# Redesigning a Minibinder for a Eucalyptus Bet v I-Family Protein

The target is a Bet v I/Major latex protein domain-containing protein from Eucalyptus.

Target sequence: MAVRGKMEVEVDLKSSADQFYGFFRNTPHHLPTACTDLHAGEIHEGEWHTEGSIRKWTYSVEGKKETFKEKIQFDDKNKIVTHGGIEGEVFNYYKSYTAIWQAVHKDGGPDVVKVIIEYEKLNESMPHPVIYIDFLVNMTKDIDAHLVKA

Starting binder: EPSKVKDAYVTEEDGDRYLNVVMEDGQKIRVLLDISEEALRRIPEEVKNSYPLKEVYEAIEKFAAEQ

Here is the predicted structure of the unmutated complex.
């Protein structure tokens, strides 16, 4: 129990669910341009728009540069982007690590994005991914701000 | 700029317990919990005293480590 976990943060959008999802889905190579702490992204297998493509990101967390290699899944109907972790410094702490964004349209209020990390720790002494969910939330806010400037 | 906790409560979904935190600026946080009941009773108060999201999660990590 203490090794399996899930963290979820809901972020109100100033943009819309369609704009937010579209940025991840159609122009993910622009993510580093929108985000202060995400520095680069590169395709390793497939194409940016293809289900199951493999990409590698370079980013900073608490001032330290890290990389994350992932296999991507899309759910266009529900506006879910799932980043299944394959390699990276997160695996110094976790046996499994998946980052998920879901953009959700809301009637009567702002649209939202659910930012989720699903993980399994290597052992009970490993920290929960607090620094990583904080990084992903800040990235989400950067993307949102970028979208409303356009 | 400091955002305060508006509400905090525990729910159970499919046998898993979650700490749900609603911030006054509208941010909603859910964390899967697997800690003692004593630690669970303390988490909402610690969350209410936290401003940045990072401090909220650091408080949760602190209580999880006490197990």
């Amino acid at each position: 129990m203490a090794v399996r976990g899930k963290m979820e943060v809901e972020v109100d959008l100033k943009s819309s669910a369609d704009q937010f999802y579209g940025f991840f889905r159609n122009t993910p190579h622009h993510l580093p341009t929108a985000c202060t702490d995400l520095h680069a992204g590169e395709i390793h297998e497939g194409e940016w728009h293809t289900e199951g493509s493999i990409r590698k990101w370079t980013y900073s967390v608490e001032g330290k540069k890290e990389t994350f290699k992932e296999k991507i899944q899309f759910d266009d109907k529900n506006k879910i982007v799932t980043h299944g972790g394959i390699e990276g410094e997160v695996f110094n702490y976790y046996k499994s690590y998946t980052a998920i964004w879901q953009a959700v349209h809301k009637d009567g209020g702002p649209d939202v994005v659910k930012v989720i990390i699903e993980y399994e720790k290597l052992n009970e002494s490993m920290p929960h991914p607090v620094i990583y969910i904080d990084f992903l939330v800040n990235m989400t806010k950067d993307i949102d701000a970028h979208l409303v400037k356009a | 700029e400091p955002s305060k906790v508006k509400d905090a409560y525990v729910t159970e979904e499919d046998g898993d317990r979650y700490l749900n935190v609603v911030m006054e600026d509208g941010q909603k946080i859910r964390v899967l919990l697997d800690i003692s009941e004593e630690a669970l009773r303390r988490i909402p108060e610690e969350v209410k005293n936290s401003y940045p999201l990072k401090e909220v999660y650091e408080a949760i990590e602190k209580f999880a480590a006490e197990q």

Nothing here is measured in a lab: the structures are computed, and each effect is called from a structure prediction model's score for the interface.

## Leucine 32 to phenylalanine, leucine 53 to lysine

Carrying leucine 32 to phenylalanine and leucine 53 to lysine, the binder forms a predicted interaction about as strong as the current lead's, so the starting design stays in place. Leu32, on the binder's third strand, packs on the target's Arg4, Gly5 and Lys6, and its backbone hydrogen-bonds to the backbone of Lys6. Leu53, on the third helix, only grazes the target's Asp134 and Val137. The model does not place either new side chain reliably, so the contacts cannot explain the tie.

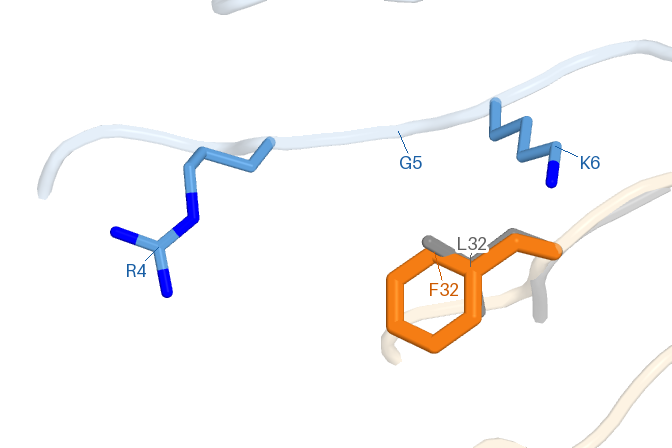
Leucine 32 (gray) changed to phenylalanine (orange), near the target's Arg4, Gly5 and Lys6 (blue). Only one of the repeated predictions is pictured each time, with dashes for its possible hydrogen bonds; a bond that most other predictions lack is treated as absent in the text.

## Glutamine 27 to aspartate, lysine 28 to valine, arginine 30 to asparagine, lysine 54 to tyrosine

The variant with glutamine 27 to aspartate, lysine 28 to valine, arginine 30 to asparagine and lysine 54 to tyrosine shows reduced predicted binding, and the starting design remains the current lead. Three changes fall on the third strand, where Gln27 packs on the target's Val9, Lys28 on Glu10 and Arg30 on Glu8. On the third helix, Lys54 forms a salt bridge with the target's Glu62. Tyrosine has no positive charge to offer Glu62, which may be part of the cost, but the new positions are uncertain and the four effects cannot be separated.

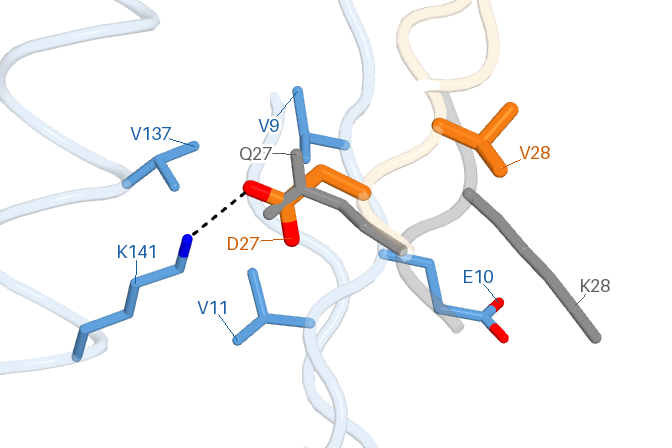
Glutamine 27 to aspartate and lysine 28 to valine, with the target's Val9, Glu10, Val11, Val137 and Lys141.

## Tyrosine 18 to aspartate, tyrosine 57 to threonine, glutamate 61 to arginine, alanine 64 to isoleucine

After tyrosine 18 to aspartate, tyrosine 57 to threonine, glutamate 61 to arginine and alanine 64 to isoleucine, the binder is predicted to hold the target more loosely than the current lead, which is kept. Tyr57, on the third helix, packs on the target's Met7, Val130 and Ile133. Nearby, Glu61 packs on Pro127, His128 and Val130, and its side chain hydrogen-bonds to the backbone of His128. Ala64 hardly meets His128, and Tyr18 has no steady contact. Threonine is much smaller than tyrosine and probably covers less of that greasy patch, though no new side chain is placed with confidence.

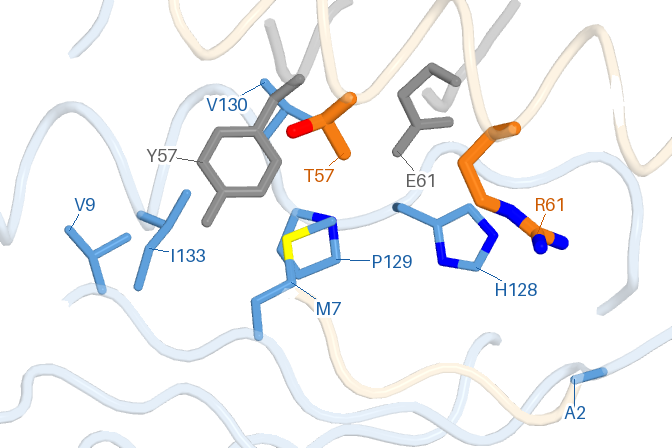
Tyrosine 57 to threonine and glutamate 61 to arginine, with the target's Met7, His128, Val130 and Ile133 among the residues drawn.

## Aspartate 25 to arginine, arginine 30 to tyrosine

The predicted outcome of aspartate 25 to arginine and arginine 30 to tyrosine is a destabilized complex, so the starting design is still the one to build on. Arg30 packs on the target's Glu8, and the two residues also pair backbone to backbone. Asp25, in a loop, sits at the fringe near the target's Asp12. With both replacements poorly resolved, the contacts do not show which change does the harm.

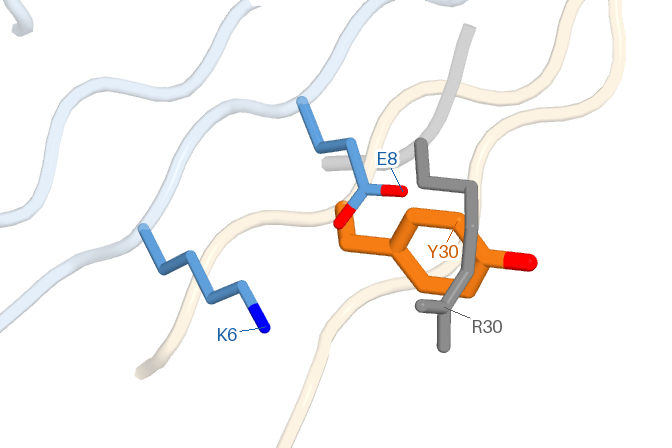
Arginine 30 to tyrosine, beside the target's Lys6 and Glu8.

## Aspartate 25 to threonine, glutamine 27 to serine, leucine 33 to glutamate, glutamate 61 to arginine

Incorporating aspartate 25 to threonine, glutamine 27 to serine, leucine 33 to glutamate and glutamate 61 to arginine is expected to reduce affinity, and the current lead does not change. Gln27 covers the target's Val9, and Glu61 holds the region around His128. Asp25 has only a marginal contact with Asp12, while Leu33, in a loop, has none that is steady. Serine is shorter than glutamine and likely shields Val9 less well. The model gives no dependable view of the new contacts.

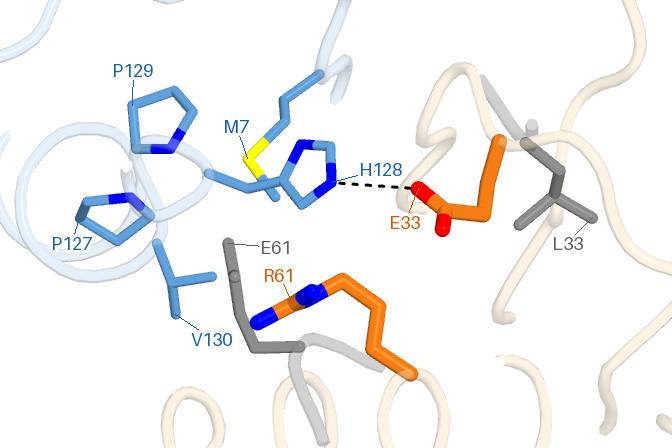
Leucine 33 to glutamate and glutamate 61 to arginine, with the target's Met7, Pro127, His128, Pro129 and Val130.

## Valine 31 to lysine, lysine 54 to arginine

Carrying valine 31 to lysine and lysine 54 to arginine, the binder forms a predicted interaction weaker than the current lead's, and the starting design is retained. Val31, on the third strand, packs on the target's Met7; Lys54 is the salt-bridge partner of Glu62. A charged lysine is a poor match for greasy Met7, which plausibly accounts for some of the loss. Arginine keeps the positive charge at 54, but this pairing cannot show its separate effect.

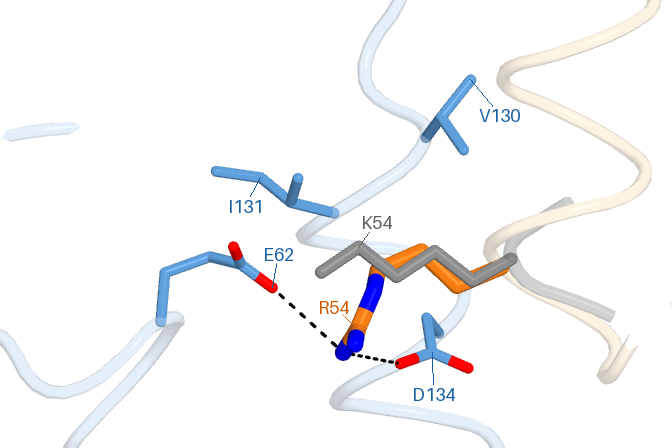
Lysine 54 to arginine, with the target's Glu62, Val130, Ile131 and Asp134.

## Aspartate 25 to asparagine, arginine 30 to asparagine, leucine 33 to valine, aspartate 34 to glycine

The variant with aspartate 25 to asparagine, arginine 30 to asparagine, leucine 33 to valine and aspartate 34 to glycine shows reduced predicted binding, so the starting design carries on. Arg30 lies against the target's Glu8, and Asp34, in a loop, packs on Met1 and Ala2. Asp25 and Leu33 contribute little or no contact. Glycine has no side chain with which to cover Met1 and Ala2, a possible cost, but the new arrangement is uncertain.

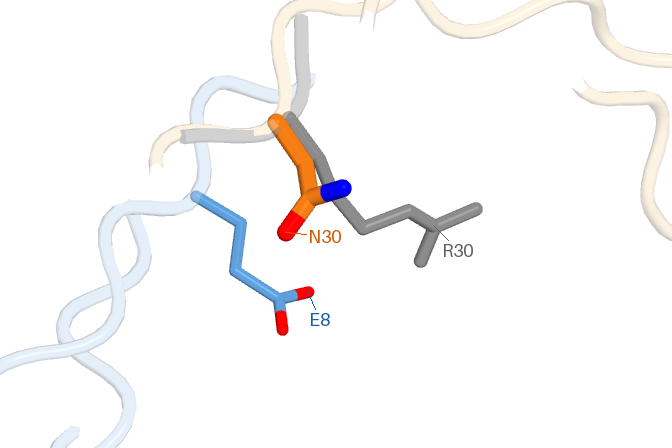
Arginine 30 to asparagine, beside the target's Glu8.

## Isoleucine 29 to tyrosine, arginine 30 to alanine, tyrosine 57 to isoleucine, alanine 64 to histidine

After isoleucine 29 to tyrosine, arginine 30 to alanine, tyrosine 57 to isoleucine and alanine 64 to histidine, the binder is predicted to hold the target far more tightly, and this variant becomes the current lead. Ile29, on the third strand, packs only on the target's Val9. Tyr29 packs on Val9 and Ile133 and hydrogen-bonds to Asp134, as suits a side chain that is both aromatic and polar. Ala30 keeps the backbone pairing with Glu8, Ile57 now packs on His128, and His64 has no steady contact. The whole binder shifts: Glu61 now bonds to His128 itself rather than to its backbone, and Lys28 loses its backbone bond with Glu10. The gain therefore belongs to the set, not to Tyr29 alone.

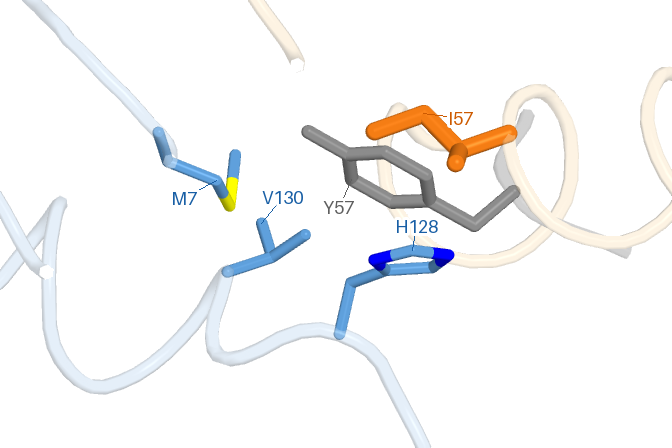
Tyrosine 57 to isoleucine, with the old binder laid onto the new pose, near the target's Met7, His128 and Val130.

## Glutamine 27 to isoleucine, alanine 30 to lysine, tyrosine 51 to threonine, lysine 54 to arginine

The predicted outcome of glutamine 27 to isoleucine, alanine 30 to lysine, tyrosine 51 to threonine and lysine 54 to arginine is a more stable complex, and the variant takes over as the current lead. Gln27 packs on the target's Val9 and hydrogen-bonds to Lys141; Ile27 only brushes both. Lys30 keeps the backbone bond with Glu8, Arg54 packs on Val130 just as Lys54 does, and residue 51, in a loop, has no steady contact either way. The listed contacts do not explain the improvement.

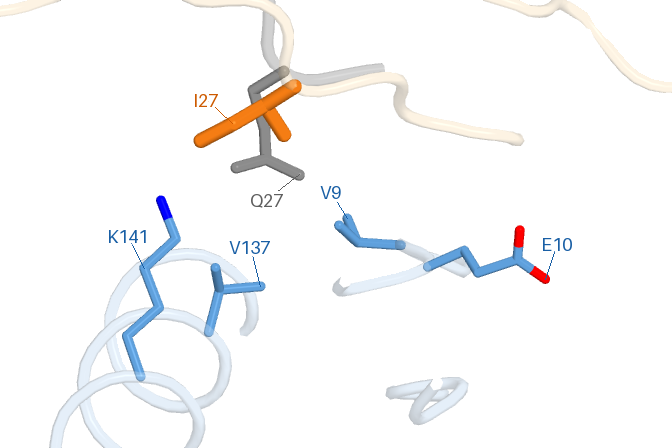
Glutamine 27 to isoleucine, near the target's Val9, Glu10, Val137 and Lys141.

## Glutamate 61 to tyrosine, alanine 65 to valine

Incorporating glutamate 61 to tyrosine and alanine 65 to valine is expected to reduce affinity greatly, so the current lead stands. Glu61 hydrogen-bonds to the target's His128 and packs on it. Tyr61 still packs there but bonds to Lys121 instead. Val65 loses Ala65's faint touch on Met1. Lys28 regains its backbone bond with Glu10, yet Tyr29 no longer packs on Asp134. The added bulk may disturb this fit, though the pair cannot be untangled.

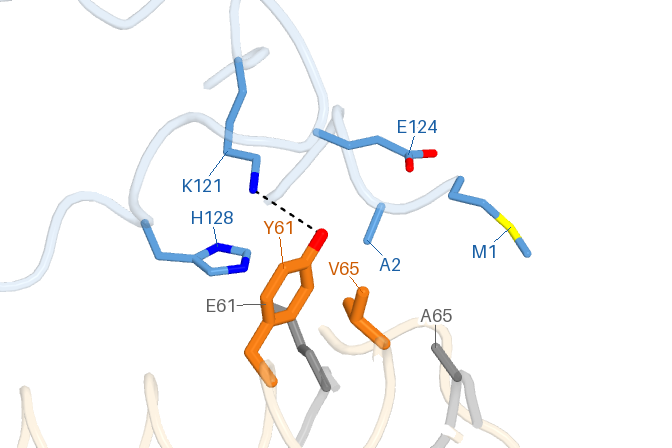
Glutamate 61 to tyrosine and alanine 65 to valine, with the target's Met1, Ala2, Lys121, Glu124 and His128.

## Leucine 32 to isoleucine, glutamate 61 to glutamine

Carrying leucine 32 to isoleucine and glutamate 61 to glutamine, the binder forms a predicted interaction much weaker than the current lead's, which is kept. Ile32 preserves Leu32's packing on the target's Gly5 and Lys6 and its backbone bond with Lys6. Gln61 keeps the hydrogen bond to His128 but not the packing. Leu33 gains packing on His128 and Ile57 on Val130, while Tyr29 loses its packing on Asp134. These modest shifts do not account for so large a drop.

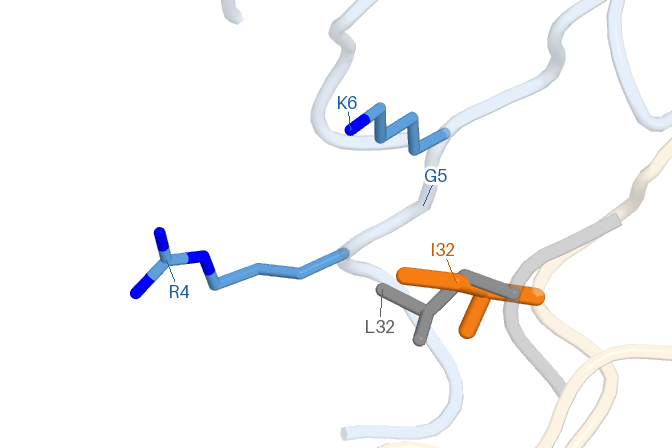
Leucine 32 to isoleucine, beside the target's Arg4, Gly5 and Lys6.

## Lysine 28 to arginine, tyrosine 29 to alanine, leucine 53 to phenylalanine, alanine 65 to serine

The variant with lysine 28 to arginine, tyrosine 29 to alanine, leucine 53 to phenylalanine and alanine 65 to serine shows reduced predicted binding, and the current lead remains. Arg28 gains salt bridges with the target's Glu10 and Asp12, plus a backbone bond with Glu10. Ala29, however, gives up tyrosine's packing on Val9, Ile133 and Asp134 and its hydrogen bond to Asp134. Phe53 loses Leu53's packing on Val130, though Ile57 gains some there, and Ser65 loses touch with Met1. Alanine is probably too small to replace Tyr29, and the new charge pairs do not make up the difference.

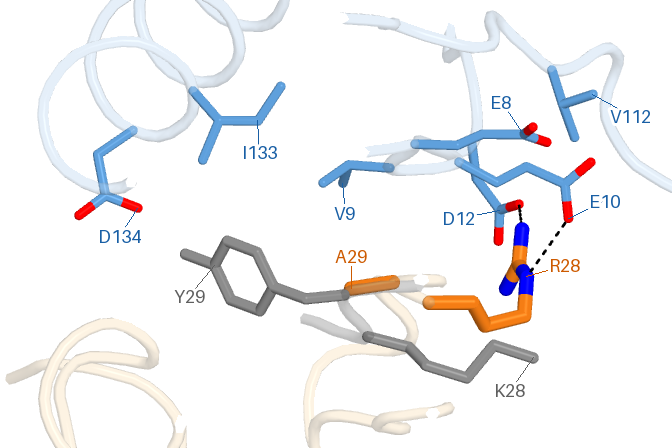
Lysine 28 to arginine and tyrosine 29 to alanine, with the target's Val9, Glu10, Asp12, Ile133 and Asp134 among the residues drawn.

## Tyrosine 29 to serine, leucine 53 to methionine, glutamate 61 to phenylalanine, alanine 65 to glycine

After tyrosine 29 to serine, leucine 53 to methionine, glutamate 61 to phenylalanine and alanine 65 to glycine, the binder is predicted to hold the target more loosely, so the current lead is unchanged. Phe61 packs on the target's Met7, His128 and Val130, Met53 moves from Val130 to Val9, and Arg54 gains a salt bridge with Asp134. Lys28 and Glu58 also gain contacts, while Gly65 loses the touch on Met1. Ser29 merely skims Glu8 and Val9; it is likely too short to do tyrosine's work.

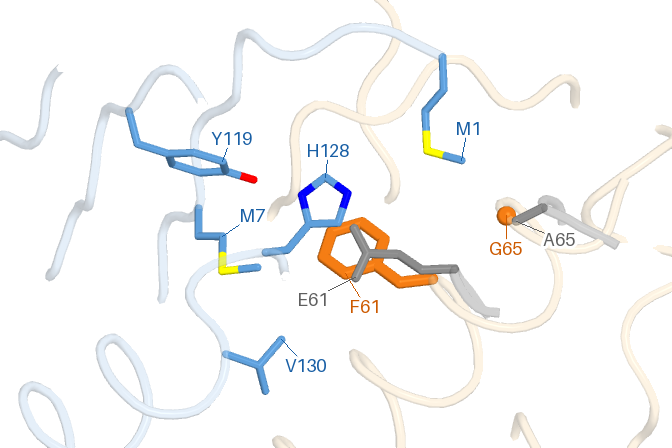
Glutamate 61 to phenylalanine and alanine 65 to glycine, with the old binder laid onto the new pose, near the target's Met1, Met7, Tyr119, His128 and Val130.

## Tyrosine 29 to phenylalanine, glutamate 58 to glutamine

The predicted outcome of tyrosine 29 to phenylalanine and glutamate 58 to glutamine is a less stable complex, and the current lead holds its place. Phe29 keeps the ring and its packing on the target's Val9 and Ile133, but loses both the packing on and the hydrogen bond to Asp134. Gln58, on the third helix, loses a slight contact with Pro127. Phenylalanine lacks tyrosine's polar hydroxyl group, which probably matters beside Asp134.

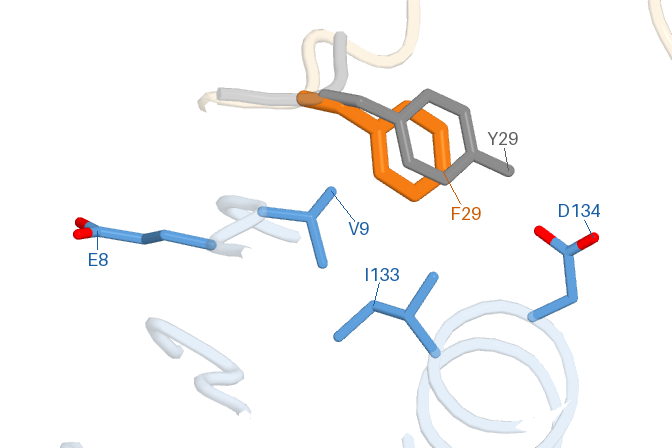
Tyrosine 29 to phenylalanine, with the target's Glu8, Val9, Ile133 and Asp134.

## Lysine 30 to arginine, glutamate 58 to leucine, glutamate 61 to isoleucine, alanine 65 to glutamine

Incorporating lysine 30 to arginine, glutamate 58 to leucine, glutamate 61 to isoleucine and alanine 65 to glutamine is expected to reduce affinity greatly, leaving the current lead as it was. Arg30 adds a salt bridge with the target's Glu8, and Leu58 packs on Val130. Ile61 still packs on His128 without the hydrogen bond, and Gln65 lightly meets Lys121 and His128. Meanwhile Tyr29 loses its contacts with Ile133 and Asp134, a loss that may outweigh the gains.

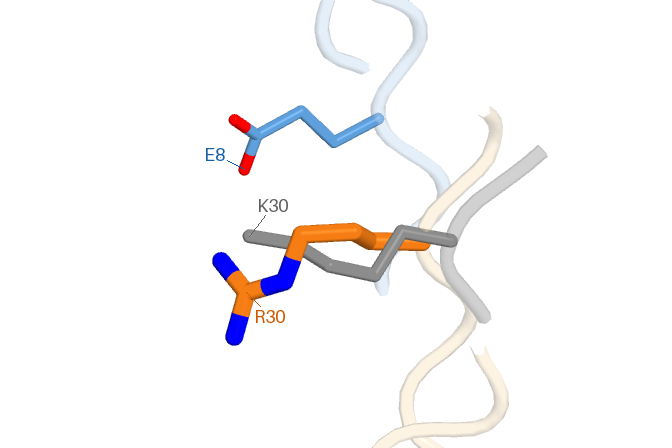
Lysine 30 to arginine, beside the target's Glu8.

## Glutamate 61 to alanine, histidine 64 to alanine

Carrying glutamate 61 to alanine and histidine 64 to alanine, the binder forms a predicted interaction stronger than the current lead's, and this variant becomes the new lead. Ala61 drops the hydrogen bond to the target's His128 and keeps only light contact with Met1 and His128. Residue 64 has no steady contact before or after. Glu58 now hydrogen-bonds to His128, which may compensate for the lost glutamate.

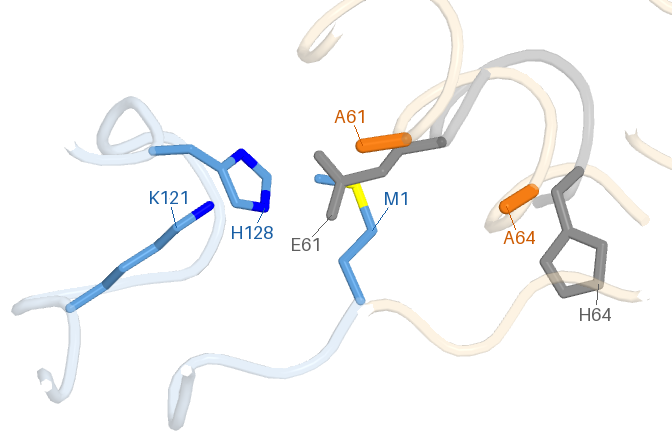
Glutamate 61 to alanine and histidine 64 to alanine, with the target's Met1, Lys121 and His128.

## Tyrosine 29 to isoleucine, lysine 48 to leucine

The variant with tyrosine 29 to isoleucine and lysine 48 to leucine shows strongly reduced predicted binding, and the current lead is kept. Ile29 packs on the target's Val9 but loses Ile133 and Asp134. Residue 48, on the second helix, has no steady contact either way. Asp16 gains a salt bridge with Arg4 and Ile57 packs on Val130, but Glu58 loses its bond to His128. Nonpolar isoleucine cannot replace tyrosine's hydrogen bond to Asp134, a likely part of the loss.

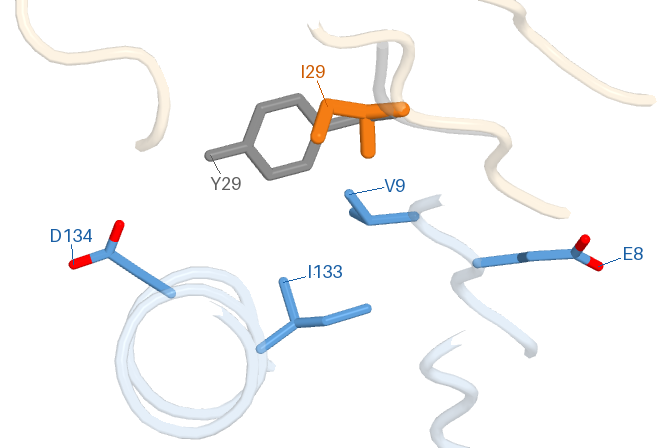
Tyrosine 29 to isoleucine, with the target's Glu8, Val9, Ile133 and Asp134.

## The overall best design

The best design is the variant with alanine at 61 and 64, predicted to be far better than the start. It differs from the start at positions 27, 29, 30, 51, 54, 57 and 61; position 64 is back to its original alanine.

Final binder: EPSKVKDAYVTEEDGDRYLNVVMEDGIKYKVLLDISEEALRRIPEEVKNSTPLREVIEAIAKFAAEQ

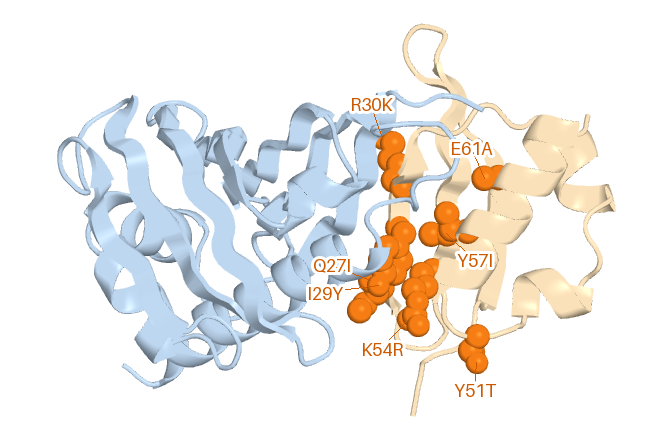
The whole final complex, with the target in pale blue, the binder in pale orange and the side chains that differ from the start as orange spheres.

## What this target wants from a binder

The predictions favor a binder whose third strand runs along the target's Glu8 to Lys6 stretch and whose third helix covers Val130 and His128. Position 29 has the clearest preference: tyrosine, which reaches Val9, Ile133 and Asp134. Alanine, serine, phenylalanine and isoleucine all do worse there, though always alongside other changes.

Keep position 31 greasy for Met7, and leucine at 32 beside Gly5 and Lys6. Lysine at 30 is favored in the final setting, but its contacts do not say why. On the helix, the best design uses leucine 53 against Val130, arginine 54 to pair with Glu62 and pack on Val130, isoleucine 57 against His128, and glutamate 58 to hydrogen-bond with His128. Small alanines suit 61 and 65; every larger replacement tried at either position comes in a weaker variant.

Avoid trading away Tyr29's contacts for new ones elsewhere: added salt bridges at 28 or 30 do not rescue the variants that contain them. Because most changes are tested in groups, treat these as preferences to check one at a time, not as rules.